Designing a minibinder against an Hfq-related protein

The target is an Hfq-related domain-containing protein from Synechococcales, possibly a single domain of it.

Target sequence: MGSSPDRRSADLDTSQPGVRQIQAWIRAELPLSLQLSNGSNLSGRPLWIDPCFLAVEPEPGASPVLINRDAIVLLRSLA

Starting binder, 83 residues with two helices: SEEEDEDEEEIKEEIEFIKDMIENFRKARRKLIKMYNAKKNSGGAGDEEVAAELERLKAMIEFLNNRINELERQLEELEAELS

Modelled complex:
Amino acid sequence: MGSSPDRRSADLDTSQPGVRQIQAWIRAELPLSLQLSNGSNLSGRPLWIDPCFLAVEPEPGASPVLINRDAIVLLRSLA
Amino acid sequence: SEEEDEDEEEIKEEIEFIKDMIENFRKARRKLIKMYNAKKNSGGAGDEEVAAELERLKAMIEFLNNRINELERQLEELEAELS
């Protein structure tokens, strides 16, 4: 597939305060706490955010977990 | 004009934010490449579970490459608007 998706990088609306806050947490490497819609809770350092997912490192050196952004009910910094 | 100066300032702010995003993606990519190389060098390359994990890491690295390339293209377009 080529490099011209119609849903584009504009689906990650960088003017949204939530997106900007998450980028700041990623830059600061701050651990986050996440409450998911299925009742699960997890924590870890955020690695990146894209239109569909937030990628989180649950333990140092562990493979990232991709979390559907629609499933996040609550997101907060632990530091 | 004042309106033109304000538009230019907004473009500069967007440029700085995109640069920050690119740096975040590059940092993530470096970490994933380290994980990939460590897992590949662990001596379990024929193991089905190891192979699946390597494929997941490779897919995530390629995704990050594509995101970085797109953001770099957007950055070039914004910088051209200032010239």

The target's site spans a helix bearing Gln23 and Arg27, a strand bearing Trp48, and loops containing Thr14, Asp50 and Pro64. All structures here are computational predictions, and each outcome is calculated from the modelled interface rather than measured. Each candidate is made from the baseline, the best design so far, and compared with it.

1. Q: Binder Ala28 rests on target Leu47, Leu32 on target Trp48 and Pro64, and Leu64 on Trp48 as well. What do A28Y, L32F and L64V do together?

A: Predicted affinity falls sharply, and the starting design remains the baseline. The candidate cannot be placed reliably on the target. Two new aromatic rings may crowd the interface, but no single substitution can be blamed.

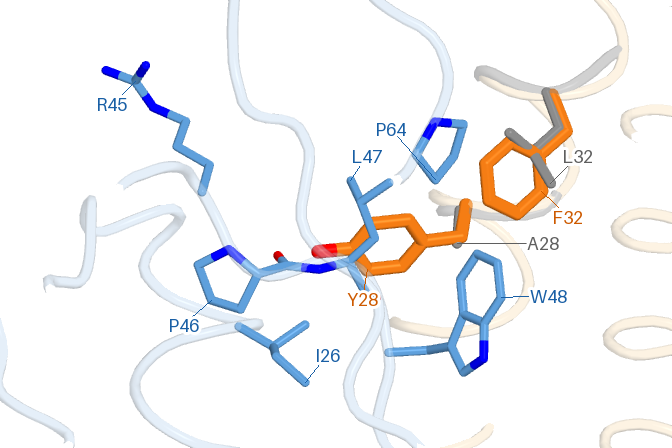
A28Y and L32F are laid onto the baseline pose near target Leu47, Trp48 and Pro64, with old side chains gray, new ones orange and target residues blue. In every panel, a dashed line is a polar contact in that particular model; the text goes by what most predictions agree on, which may be fewer bonds.

2. Q: Binder Asn24 hydrogen-bonds to target Gln23 and touches Ile26 and Arg27, while binder Phe63 lies against target Trp48 and Asp50. What follows from N24T and F63Y?

A: Predicted affinity rises, and both substitutions enter the baseline. Thr24 retains a hydrogen bond to target Gln23 and packs against Ile26 and Trp48. Tyr63 keeps the old ring's contacts, reaches target Phe53 and hydrogen-bonds to Asp50. Each side chain combines a hydroxyl with nonpolar surface, which plausibly suits the mixed surroundings of Trp48, though their shares cannot be separated.

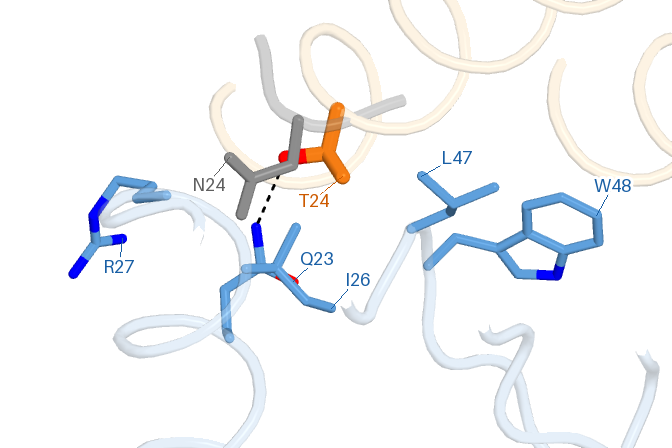
N24T is shown with target Gln23, Ile26, Arg27 and Trp48.

3. Q: Binder Phe25 and Tyr63 both contact target Trp48 and Asp50, and the tyrosine also meets Phe53. How does a candidate with F25L and Y63K fare?

A: The pair is expected to reduce affinity greatly and is dropped. No dependable bound arrangement emerges. Lysine could in principle pair with target Asp50, but losing two rings beside Trp48 probably outweighs that attraction.

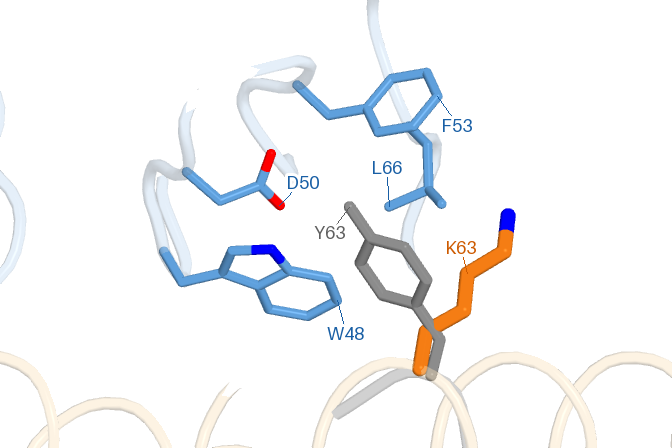
Y63K is overlaid on the baseline pose beside target Trp48, Asp50 and Phe53.

4. Q: Binder Glu70, on the second helix, only grazes target Ala10. What does E70L change?

A: Predicted affinity holds about level, so the baseline stands. Leu70 merely brushes target Asp11, suggesting that this edge of the site offers a hydrophobic side chain little to cover.

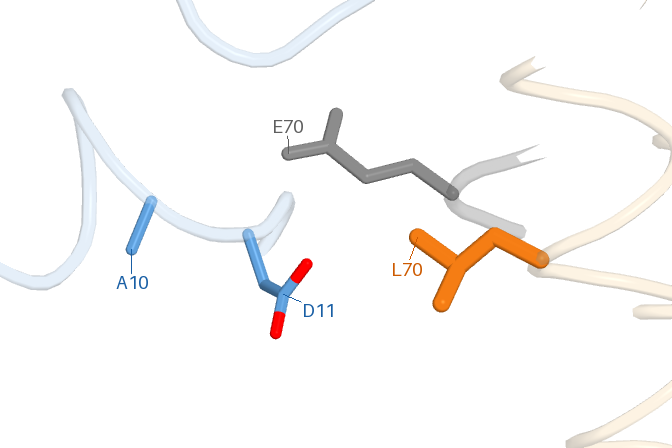
E70L appears with target Ala10 and Asp11.

5. Q: Binder Gln74 leans on target Asp11. What happens when Q74N shortens it?

A: There is little change in predicted affinity, and Gln74 stays. Asn74 hydrogen-bonds to target Asp11, but a peripheral bond may do little more than replace one with water.

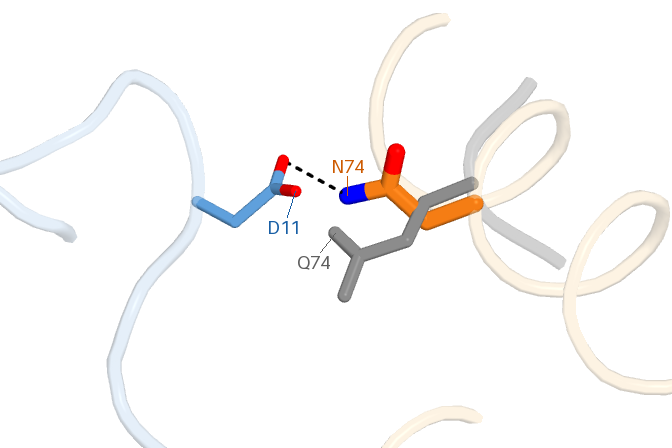
Q74N is shown beside target Asp11.

6. Q: Binder Phe25 sits against target Trp48 and Asp50. What is the effect of F25H alone?

A: This substitution is expected to enhance affinity and is carried forward. His25 still meets target Trp48 and adds a hydrogen bond to the backbone of Ile49. The likely advantage is a flat ring that preserves packing while satisfying a polar group on the target strand.

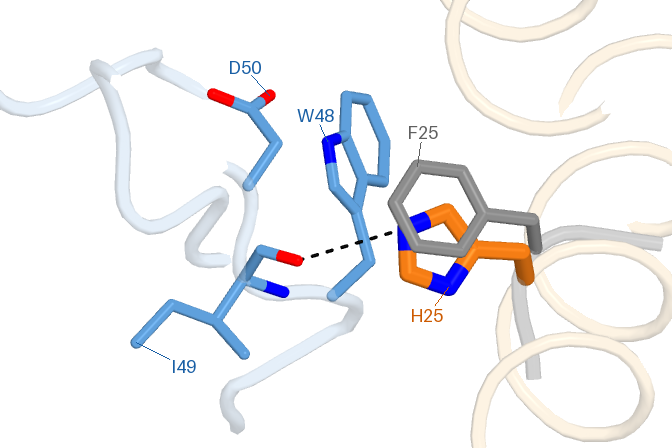
F25H is shown with target Trp48, Ile49 and Asp50.

7. Q: Binder Asp20 hydrogen-bonds to target Gln23 and forms a salt bridge with Arg27, while binder Lys31 pairs with target Glu57. What comes of D20E with K31T?

A: Predicted affinity falls, and neither is kept. Glu20 preserves its salt bridge but loses the bond to target Gln23. Thr31 gives up target Glu57 and scarcely reaches Arg45. Either lost polar interaction could account for the decline.

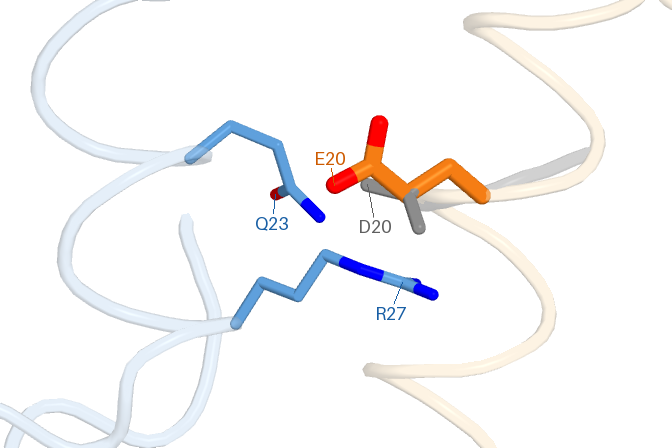
D20E appears beside target Gln23 and Arg27.

8. Q: Binder Met60 nestles against target Trp48 and Pro64. Where does M60D take the design?

A: It is expected to reduce affinity, so Met60 remains. Asp60 makes only faint contact with target Pro64 and Leu66. A short, charged side chain probably fills this nonpolar patch poorly and is costly to strip of water.

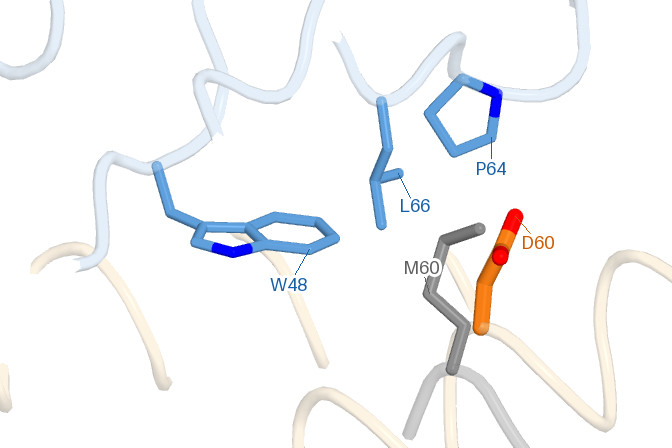
M60D is shown with target Trp48, Pro64 and Leu66.

9. Q: Binder Glu14 hydrogen-bonds to target Thr14, binder Phe17 covers target Thr14, Arg20 and Gln23, and binder Asp20 engages target Gln23 and Arg27. What about E14S, F17M and D20P?

A: Predicted affinity falls steeply, leaving the baseline in place. Ser14 and Pro20 lose the polar interactions, and Met17 no longer reaches target Gln23. Proline lacks a backbone amide hydrogen and may also disturb the binder's first helix, although its effect is not isolated.

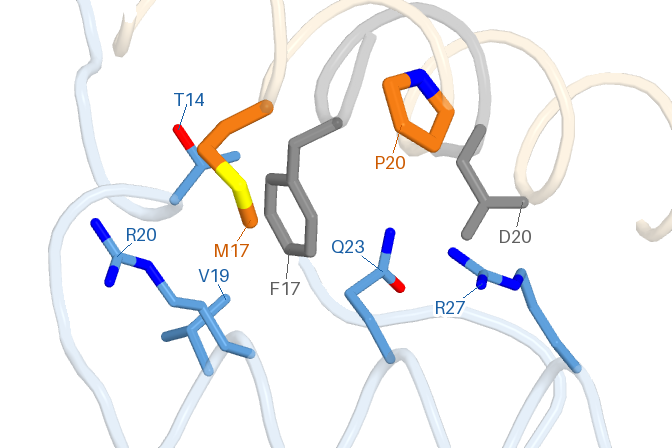
F17M and D20P appear with target Thr14, Arg20, Gln23 and Arg27.

10. Q: Binder Met21 contacts target Leu12 and Gln23, Ala28 faces target Leu47 and Trp48, and Met35 lies along target Ala62 to Pro64. How do M21Q, A28V and M35I play out?

A: A large fall in predicted affinity rules this candidate out, and its placement is too uncertain to read contacts from. Both candidates that enlarge binder Ala28 fare badly, hinting at limited room, but each carries other substitutions. Here, added polarity at position 21 or two beta-branched residues in a helix could also matter.

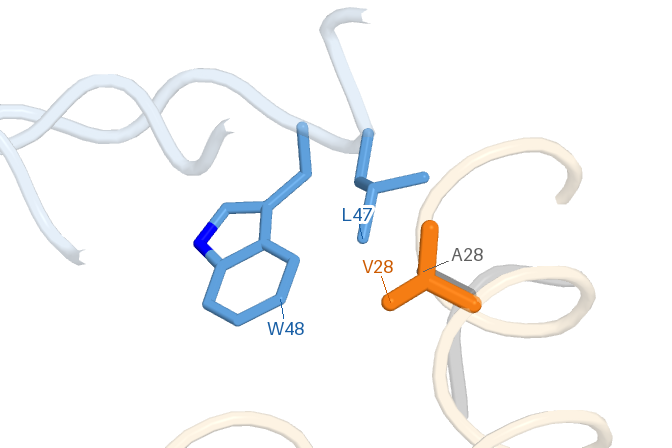
A28V is laid onto the baseline pose next to target Leu47 and Trp48.

11. Q: Binder Phe17 touches target Thr14, Arg20 and Gln23, and binder Glu23 forms a salt bridge with target Arg27. What results from F17L and E23A?

A: Affinity is predicted to stay about the same, and the baseline is retained. Leu17 meets the same target residues, Ala23 has no lasting contact, and binder His25 loses its backbone hydrogen bond. Extra packing by binder Asp20 and Met21 may compensate.

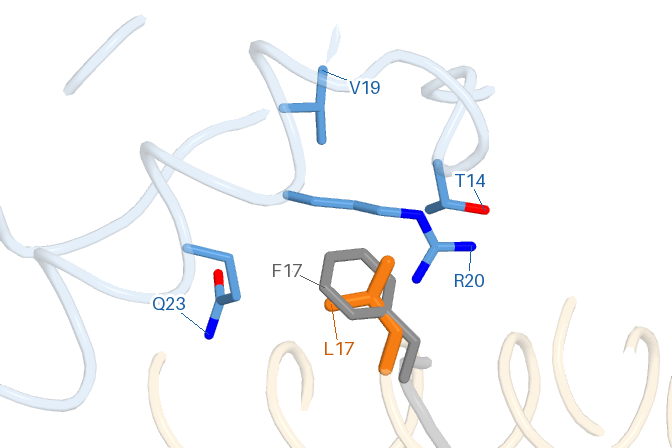
F17L is shown with target Thr14, Arg20 and Gln23.

12. Q: Binder Glu14 bonds to target Thr14, and binder Glu23 pairs with target Arg27. What do E14A and E23K bring?

A: Predicted affinity hardly moves, and neither is adopted. Both positions lose steady contact with the target. Those interactions seem dispensable, perhaps because they are exposed to water.

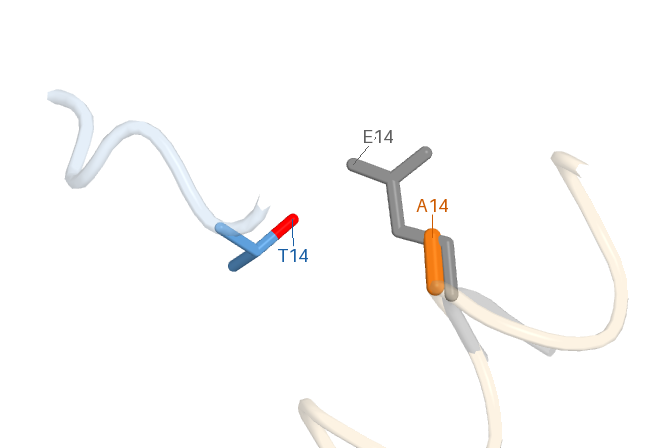
E14A appears beside target Thr14.

13. Q: Binder Phe17 lies over target Thr14, Arg20 and Gln23, binder Arg56 has no consistent partner, and Met60 meets target Trp48 and Pro64. How do F17Y, R56E and M60I compare with the baseline?

A: They leave predicted affinity essentially unchanged and are set aside. Tyr17 keeps the same neighbours, Glu56 remains unengaged, and Ile60 holds target Pro64 but not Trp48. Position 60 may tolerate a different nonpolar shape more readily than a charge.

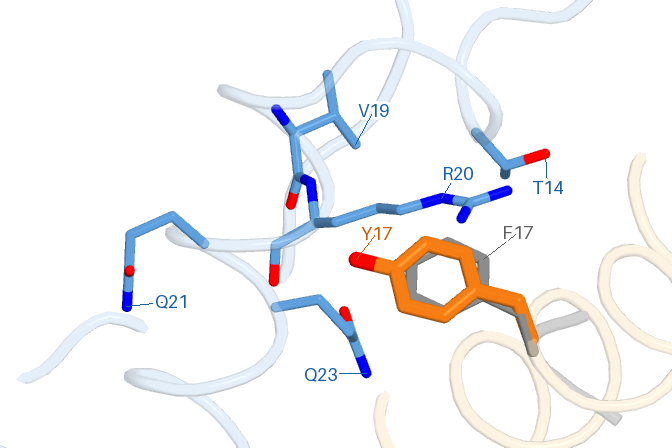
F17Y is shown with target Thr14, Arg20 and Gln23.

14. Q: Binder Phe17 still occupies that patch, Met35 runs along target Ala62 to Pro64, and Gly43 in the binder's loop has no lasting target contact. What happens with F17L, M35L and G43P?

A: No clear shift in predicted affinity results, so the baseline continues. Leu17 preserves the ring's contacts, Leu35 retains only target Ser63, and Pro43 stays off the interface. Position 17 apparently does not need to be aromatic.

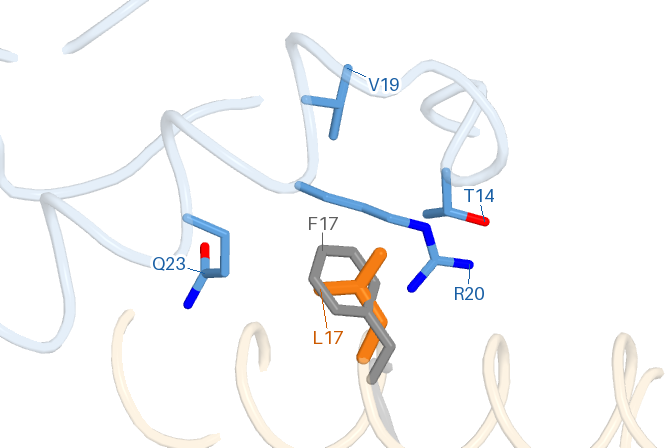
F17L appears among target Thr14, Val19, Arg20 and Gln23.

15. Q: Binder Arg56 and Glu70 make no steady target contact in this baseline, while Met60 touches target Trp48 and Pro64. What do R56Y, M60L and E70D do?

A: Predicted affinity rises, and all three join the baseline. Tyr56 rests on target Ser63 and hydrogen-bonds to the Pro64 backbone. Leu60 keeps both partners and adds target Leu66, while Asp70 only skims target Ala10. Fuller coverage around Pro64 is a plausible cause, but no substitution is tested alone.

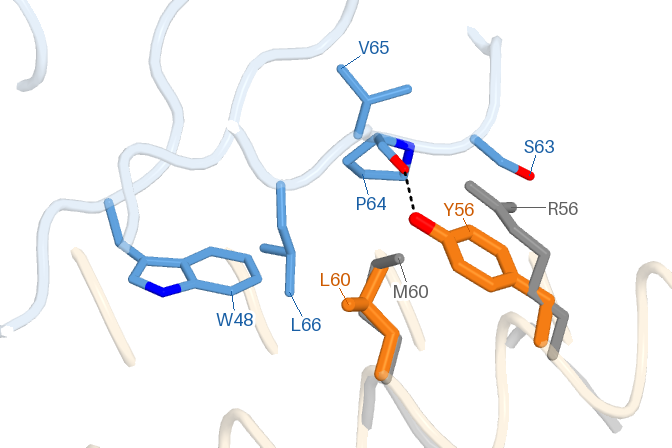
M60L and R56Y are shown with target Trp48, Ser63, Pro64 and Leu66.

16. Q: Binder Leu32 contacts target Trp48 and Pro64, and binder Tyr63 meets target Trp48, Phe53 and Leu66 while hydrogen-bonding to Asp50. What follows from L32Q and Y63L?

A: They are expected to reduce affinity substantially and are discarded. Gln32 retains only target Pro64, and Leu63 only target Trp48, from which binder Ala28 and Leu60 also disengage. Packing around the tryptophan seems to loosen more than a new salt bridge from binder Arg67 to target Asp50 can offset.

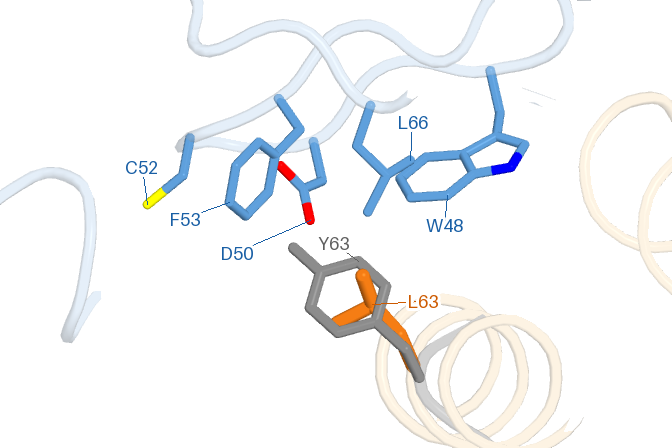
Y63L appears with target Trp48, Asp50, Phe53 and Leu66.

Candidate 15 is the best design overall, with predicted affinity far above that of the start. It carries N24T, F25H, R56Y, M60L, F63Y and E70D.

Final sequence: SEEEDEDEEEIKEEIEFIKDMIETHRKARRKLIKMYNAKKNSGGAGDEEVAAELEYLKALIEYLNNRINDLERQLEELEAELS

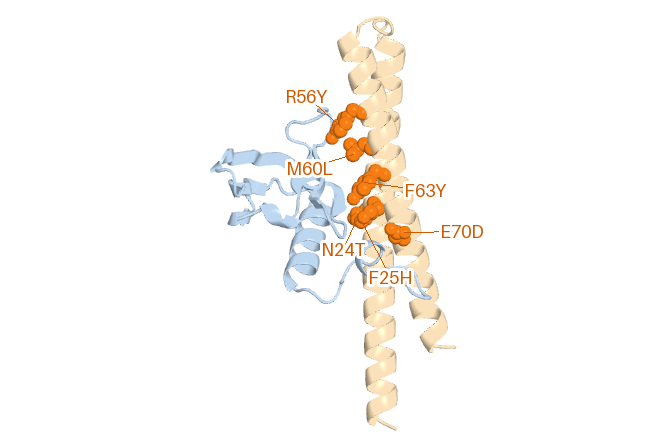
The final complex shows the target in pale blue and the binder in pale orange, with side chains that differ from the start as orange spheres.

The predictions favor a binder that surrounds target Trp48, using small Ala28, leucines at 32, 60 and 64, and side chains that both pack and hydrogen-bond: Thr24 to target Gln23, His25 to the target's Ile49 backbone, and Tyr63 to target Asp50. Binder Tyr56 extends that pattern to target Ser63 and Pro64. They also favor keeping binder Asp20 and Lys31 opposite target Arg27 and Glu57, while binder positions 14, 17, 23, 70 and 74 appear more permissive.

What they disfavor most directly is aspartate at binder position 60. Combined substitutions also suggest avoiding extra bulk at 28, proline at 20, replacement of Leu32, and loss of the rings at 25 and 63.